An arginine near the C terminus of the target, a cupin domain-containing protein, lay against both CDR-H1 and CDR-H3 of the starting antibody Fv. The rest of the site combined hydrophobic strand residues, accessible strand backbone and largely polar loops. All structures and binding effects described here were computed with a model rather than measured.

Target: MVEPVNLKEHIEYSTGSVVSRTLKENRAGTITLFAFDAGQGLSEHSAPFDAVVQVIDGEGRFIIGGEEHDLKSGQLIIMPANVPHAVRAKQKFKMLLTMLRA

Starting design: VH: QVQLQQSGPRLVRPSQTLSLTCAISGDSISNSDIPWSWIRQSPSRGLEWLGRTAYDSKWTNEYAVSVKSRITVNPDTSRNQFTLQLNSVTPEDTALYYCARGGGGPLGFYFAYWGQGTLVTVSS VL: QSALTQPASVSGSPGQSITISCTGTSSDIGRYKYITWYQQHPDKAPKVLLYYVNVRPSGVSSRFSGSKSGNTASLTISGLQAEDQADYHCSSYTSSGQFVFGGGTKLTVL

Modelled complex:
Amino acid sequence: MVEPVNLKEHIEYSTGSVVSRTLKENRAGTITLFAFDAGQGLSEHSAPFDAVVQVIDGEGRFIIGGEEHDLKSGQLIIMPANVPHAVRAKQKFKMLLTMLRA
Amino acid sequence: QVQLQQSGPRLVRPSQTLSLTCAISGDSISNSDIPWSWIRQSPSRGLEWLGRTAYDSKWTNEYAVSVKSRITVNPDTSRNQFTLQLNSVTPEDTALYYCARGGGGPLGFYFAYWGQGTLVTVSS
Amino acid sequence: QSALTQPASVSGSPGQSITISCTGTSSDIGRYKYITWYQQHPDKAPKVLLYYVNVRPSGVSSRFSGSKSGNTASLTISGLQAEDQADYHCSSYTSSGQFVFGGGTKLTVL
């Protein structure tokens, strides 16, 4: 896509669910938006790639290697490859996830 | 824009090898950690995953337990395609065969893109 | 062989909500984290509705939602429409590296 997008507006919350929208995907990785309703999340898992997370709306909780990190809009965290992590939404929030493939 | 185009024979005799090809456009077969799979569907068995190939610093394969003694899935990077070979077929192997690409993200253990399907009949 | 059990058929009237279940049969299916739902119309390939239990790709109607409780995942379709008449399949990626599918559920909209 060549036109600039407003990240907050490019994905909408949906009651009782997690919505995803892939913006770009190629050999270098993926760029994906996620919108979490309150009470939703992603269960603990690990991946063989670094995942760069930027919170773009609201506040999300990230459990990385067993440690909790609360991120507000405008903050970034890197979930390292092969470290278990989980995402929790006490309040609804949106994030931009960039997966870096080596 | 990812598209999967299948080709191969639609009639195979018992005991022979079933061979199908899946040509990829809009993506590369060597896209890292993407599973490139074969799946079949029949009225008696429903959807059944058969196996996959994926590139993760080298080519690796995983096959369904039910067919692992008879199946090979091969990538062909020069033609941007992958193949299914299923040996020693019987009428029980009659099915609609699909190739499929997995999801690209860290939660991508599902089949995001599917070929058009090839109905393969195994009979004398 | 199906490690996941679905009802063979369900039906509903336009505007109603229905739920399709998908139940694992053993602990070696793991935690059901990689549970996906597909919709399949006649003569067409399956299309992803939900993955990772409850993540809905943008472009899929918000009438589709997913949940999991214990060893059972559920697909809920609210506000049934005629075009929802299709086969629905659940799948899981197991701890042994296998993809398994449920037997499929035929939804009839009456």

The prefixes H: and L: mark the binder's heavy and light chains, and unprefixed residues belong to the target. Numbering is sequential along each chain. Each trial was built on, and compared with, the best design so far, called the incumbent.

## Trial 1: L:R56H

L:R56H replaced a CDR-L2 arginine that hydrogen-bonded to S14 and paired its backbone with those of V18 and S20. Predicted affinity was far lower, and the starting design was retained. The variant could not be placed reliably on the target, so no contacts were available to explain the loss.

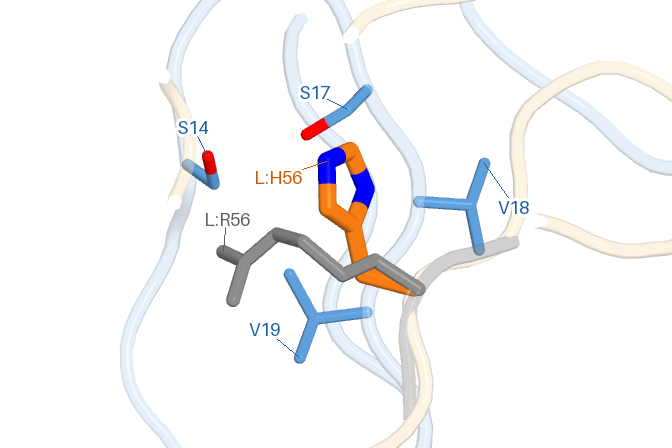
L:R56H near S14, S17, V18 and V19, with the old side chain in gray, the new one in orange and target residues in blue. These views use one predicted model apiece and draw its polar contacts as dashes; the text follows the consensus of the predictions, so the two can differ.

## Trial 2: L:V55I

L:V55I added a carbon to a CDR-L2 side chain resting on V18. The variant outperformed the starting design in silico and became the incumbent. Isoleucine kept the V18 contact and also reached F34 and L42, probably filling this hydrophobic patch more completely while preserving the β-branched shape of valine.

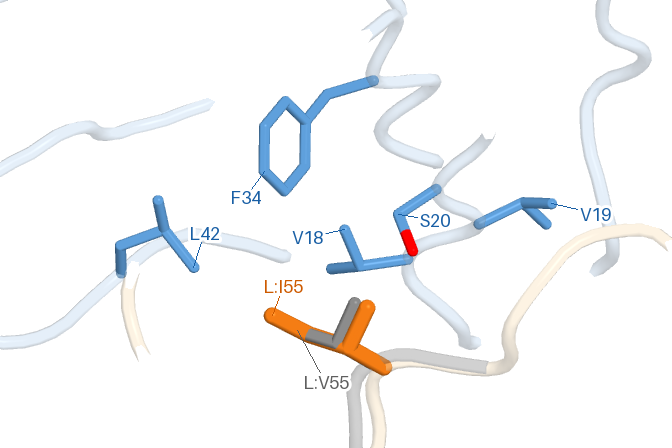
L:V55I with target residues V18, V19, S20, F34 and L42.

## Trial 3: H:G104D + L:Y52R

H:G104D + L:Y52R put charges into CDR-H3 and CDR-L2. The glycine backbone had hydrogen-bonded to target R101, while the tyrosine lay against L42 and bonded to the S43 backbone. The pair was expected to hurt binding severely and was discarded. No dependable pose emerged, leaving both the cause and each mutation's share unresolved.

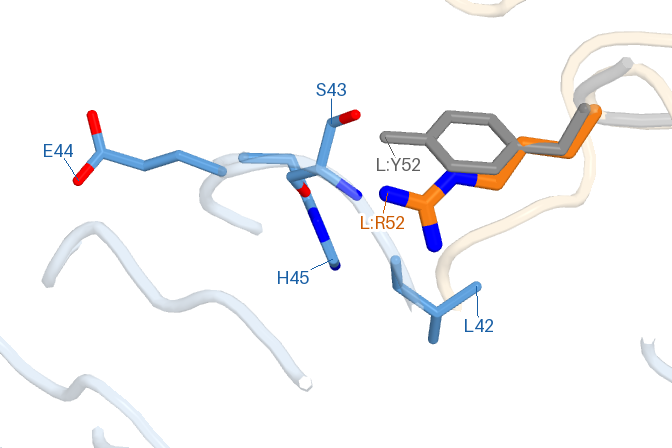
L:Y52R laid onto the earlier design's pose, beside L42, S43, E44 and H45.

## Trial 4: H:P106L + L:K33D

H:P106L + L:K33D changed a CDR-H3 proline that touched F34 and L97 in the incumbent, and a CDR-L1 lysine that leaned on S43. Predicted affinity was much higher, and both mutations were carried forward. The leucine packed against L97 and M99, while the aspartate and L:Y52 each gained a hydrogen bond to S43. A more adaptable hydrophobic side chain and a good acceptor for the serine hydroxyl may both have helped, but neither mutation was tested alone.

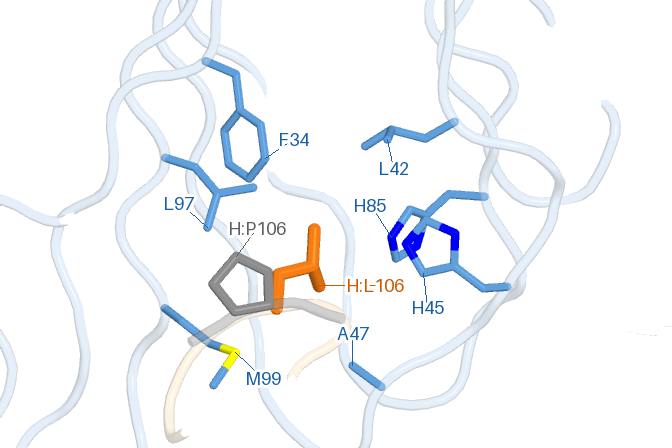
H:P106L among F34, L42, H45, A47, H85, L97 and M99.

## Trial 5: H:G103S

H:G103S gave a side chain to a CDR-H3 glycine that only grazed E25. The variant underperformed in silico and was dropped. Serine made the same marginal contact, so the contacts did not explain the decline. The loop may favor a backbone conformation more accessible to glycine.

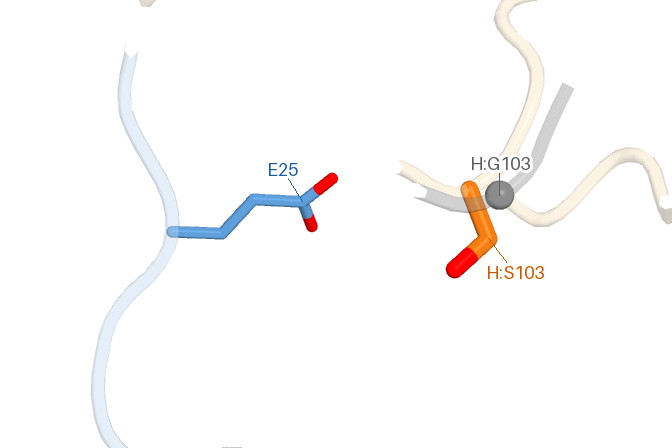
H:G103S beside target E25.

## Trial 6: H:N31S + H:G103S

H:N31S + H:G103S combined the same mutation near E25 with replacement of a CDR-H1 asparagine that brushed N26, R27 and R101. This design was expected to be a much weaker binder, and the incumbent stood. H:S31 only skimmed R27, as H:S103 did E25. Elsewhere, H:L106 reached A47, H:L107 reached F34 and L:Y52 hydrogen-bonded to H45, evidently without compensating. The decline exceeded that for H:G103S alone, suggesting that H:N31S carried a cost in this combination.

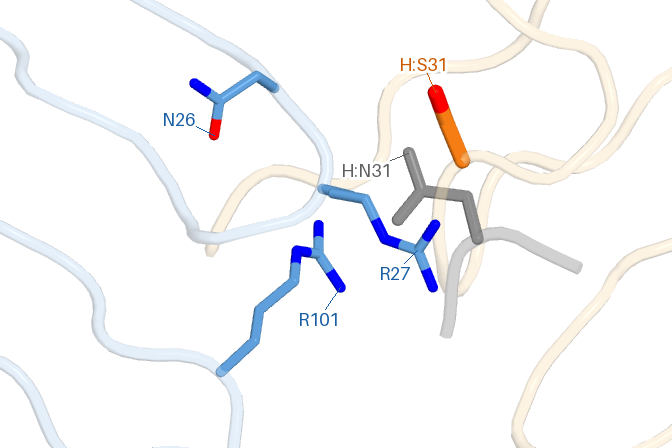
H:N31S with N26, R27 and R101 of the target.

## Trial 7: H:G105Y

H:G105Y placed an aromatic ring on a CDR-H3 glycine in faint contact with T30 and M99. It underperformed by a wide margin in silico and was not kept. The tyrosine packed against F49, but the backbone hydrogen bond from H:G104 to target R101 disappeared. Accommodating the ring probably shifted the loop relative to the target.

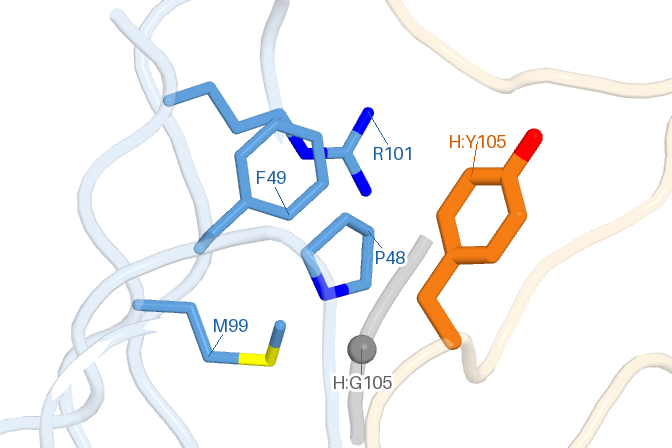
H:G105Y near P48, F49, M99 and R101, with the old binder laid onto the new pose.

## Trial 8: L:Y51L + L:Y52S

L:Y51L + L:Y52S removed adjacent tyrosines. Framework residue L:Y51 had hydrogen-bonded to S20, and L:Y52 to both the backbone and side chain of S43. Predicted affinity fell sharply, so the tyrosines stayed. Neither replacement held a steady target contact, and CDR-H3 changed partners: H:L106 gained H45 and H85, H:L107 traded L42 and H45 for F34, and H:G104 lost its bond to R101. The shorter side chains probably could not span the gap to the target serines, although their separate effects were unknown.

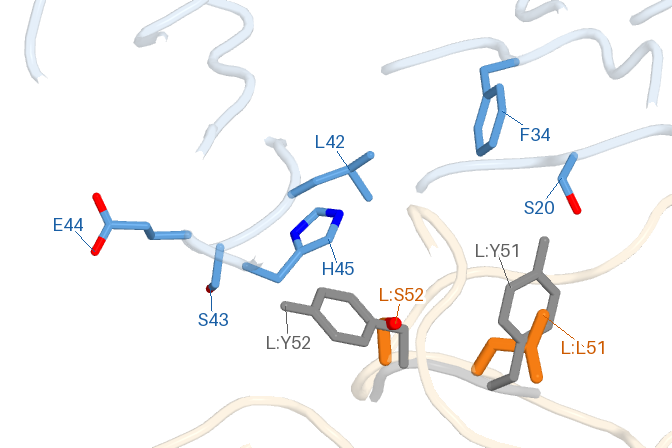
L:Y51L + L:Y52S with S20, F34, L42, S43, E44 and H45.

## Trial 9: L:Y51R

L:Y51R exchanged the tyrosine bonded to S20 for a long, positively charged residue. The mutation was expected to hurt binding greatly and was rejected. Arginine still hydrogen-bonded to S20, while H:S28 gained a bond to R27 and L:N54 gained contacts with G16 and S17. These contacts did not account for the loss. Together with trial 8, the result suggested that the rigid aromatic ring mattered beyond its hydrogen bond.

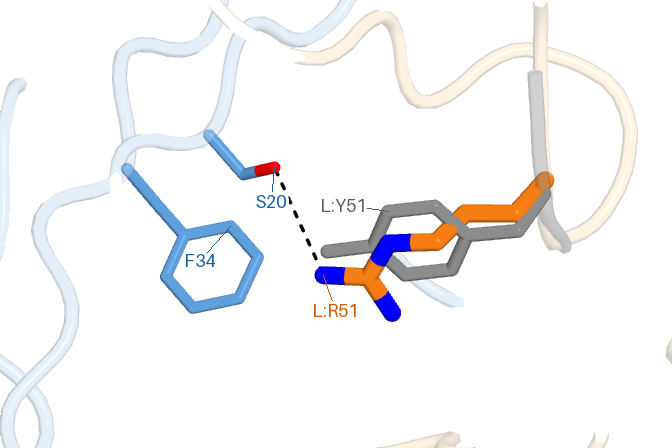
L:Y51R next to S20 and F34.

## Trial 10: H:N31S + H:G104S

H:N31S + H:G104S altered the asparagine loosely touching N26, R27 and R101, and the glycine whose backbone bonded to E25 and R101. Predicted affinity was essentially unchanged, and the incumbent was retained. H:S104 kept the backbone bond to R101 and both packed against and hydrogen-bonded to E25, whereas H:S31 merely brushed R27. The mutations could have been individually neutral or could have offset each other.

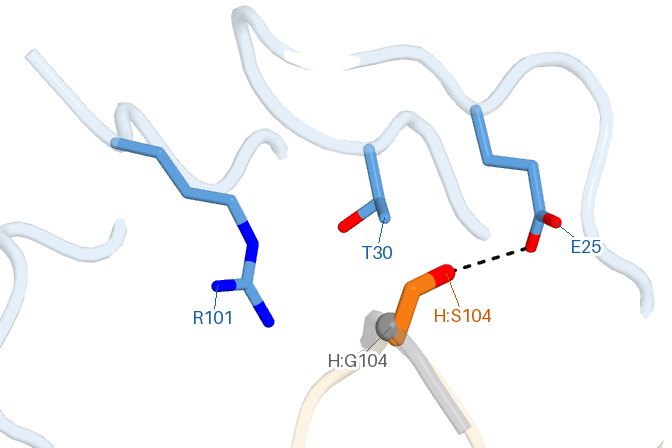
H:G104S with target residues E25, T30 and R101.

## Trial 11: L:D33E

L:D33E lengthened the CDR-L1 aspartate that hydrogen-bonded to S43. The variant was expected to be a far weaker binder and was set aside. Glutamate kept the bond and added packing against S43, so no lost contact explained the outcome. With charge conserved, the extra methylene may have imposed poorer geometry or a greater cost of ordering the side chain.

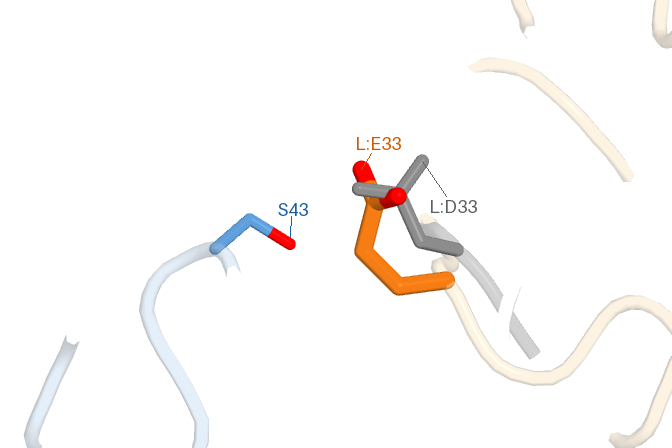
L:D33E beside target S43.

## Trial 12: H:G104S

H:G104S alone replaced the glycine whose backbone bonded to E25 and R101. It performed on a par with the incumbent in silico and was not adopted. Serine engaged both residues as in trial 10, suggesting room for a small polar side chain but no net benefit. By comparison, H:N31S also appeared roughly neutral in that trial.

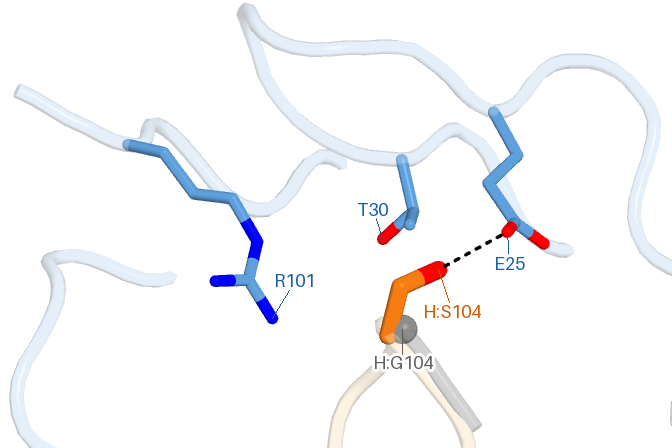
H:G104S near E25, T30 and R101.

## Trial 13: L:P57G + L:S58D

L:P57G + L:S58D changed the end of CDR-L2, where the proline lightly touched S20 and the serine paired with the S20 backbone and rested on R21. The variant underperformed heavily in silico and was discarded. Glycine still grazed S20, aspartate still lay against R21, and L:R56 gained a bond to S17, but the backbone pairing from L:58 was gone. Removing the proline may have loosened the segment, or aspartate may have distorted it.

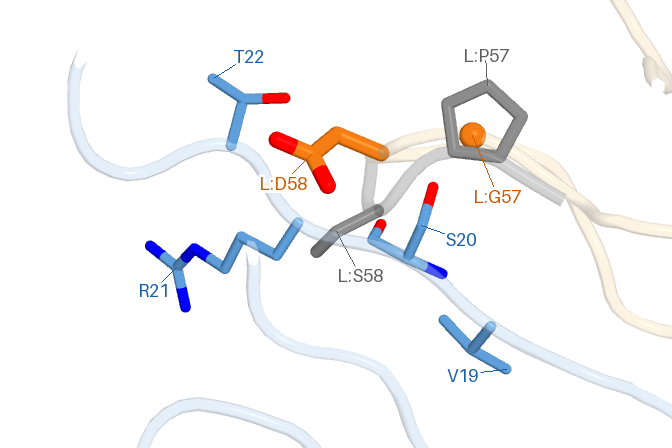
L:P57G + L:S58D alongside V19, S20, R21 and T22.

## Trial 14: H:N31M + L:Y52T

H:N31M + L:Y52T replaced the asparagine at the fringe of N26, R27 and R101, and the tyrosine bonded to S43. Predicted affinity was much lower, and neither mutation was kept. Methionine packed against N26 and R27, and H:L107 gained F34, but threonine lost the S43 bonds and scarcely reached L42. Losing the tyrosine was a plausible cause, consistent with trials 3 and 8, although it was never mutated alone.

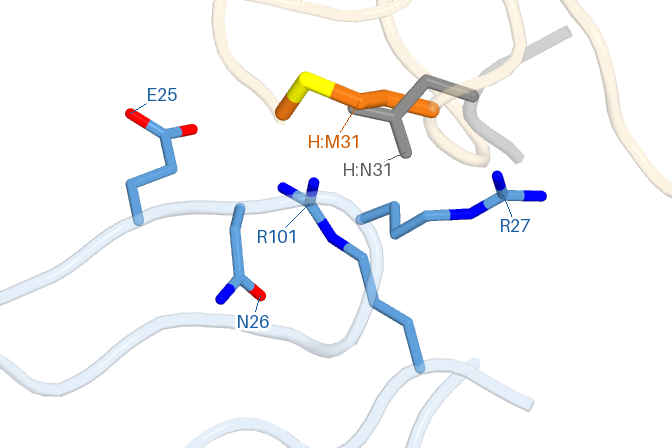
H:N31M with E25, N26, R27 and R101.

## Trial 15: H:D33G + H:I34V

H:D33G + H:I34V trimmed CDR-H1 side chains that packed against F49 and R101, respectively. The pair was expected to hurt binding, and the incumbent remained. Glycine had no persistent target contact and valine only just reached R101, so reduced packing at either or both positions was the likely cost.

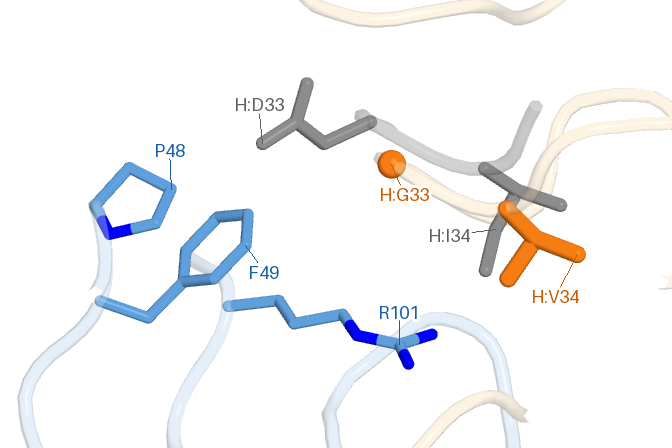
H:D33G + H:I34V near P48, F49 and R101.

## Trial 16: H:S32T + H:G102I

H:S32T + H:G102I enlarged a CDR-H1 serine with a backbone hydrogen bond to R101 and a CDR-H3 glycine with no stable target contact. The variant outperformed the incumbent in silico and replaced it. Threonine kept the bond and added packing against F49, while isoleucine made no lasting target contact and H:L106 lost M99. The threonine methyl may have supplied the gain, but an indirect effect of isoleucine on loop shape could not be excluded.

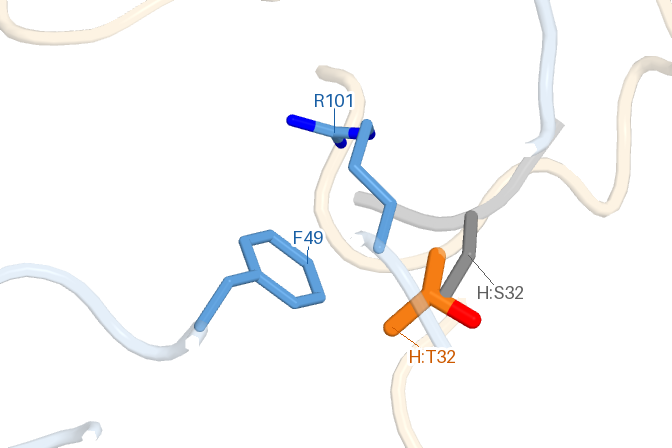
H:S32T with target residues F49 and R101.

## The final design

The best design overall carried H:S32T + H:G102I + H:P106L + L:K33D + L:V55I. Its predicted affinity was far higher than that of the starting design, and its interface was modelled with confidence.

Final design: VH: QVQLQQSGPRLVRPSQTLSLTCAISGDSISNTDIPWSWIRQSPSRGLEWLGRTAYDSKWTNEYAVSVKSRITVNPDTSRNQFTLQLNSVTPEDTALYYCARIGGGLLGFYFAYWGQGTLVTVSS VL: QSALTQPASVSGSPGQSITISCTGTSSDIGRYDYITWYQQHPDKAPKVLLYYVNIRPSGVSSRFSGSKSGNTASLTISGLQAEDQADYHCSSYTSSGQFVFGGGTKLTVL

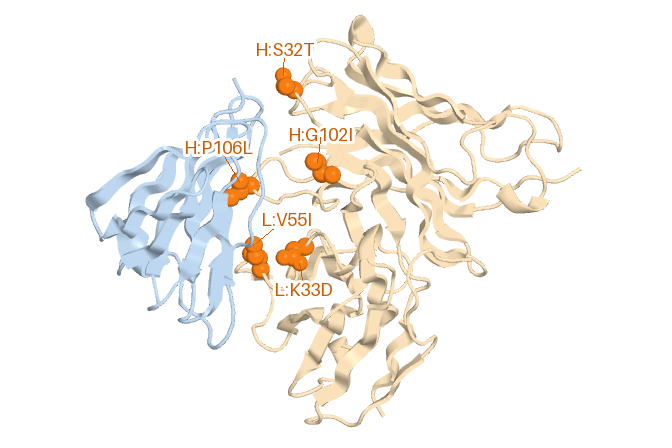
The final complex, with the target in pale blue, the binder in pale orange and side chains that differ from the start as orange spheres.

## What the target wants from a binder

The predictions favored aliphatic side chains on the hydrophobic part of the site: L:I55 against V18, F34 and L42, H:L106 against H45 and L97, and H:L107 against L42 and H45. Beside these, they favored a CDR-L2 that paired with the V18 and S20 backbone through L:R56 and L:S58. The preferred partners for the target serines were L:Y51 at S20, and L:Y52 and the short carboxylate of L:D33 at S43.

Around F49 and target R101, the predictions favored side chains large enough to pack, as in H:T32, H:D33 and H:I34. E25 formed a salt bridge with H:R101, which was never varied. Nearby, glycine was preferred at H:103 and H:105, while H:104 accepted glycine or serine.

The changes to avoid, by these predictions, were replacing L:R56 or the light-chain tyrosines, disturbing the backbone pairing, lengthening L:D33, adding bulk at H:105 and trimming the CDR-H1 packing residues, although several were tested only in pairs. New contacts alone were a poor guide, since many variants gained some and still had lower predicted affinity.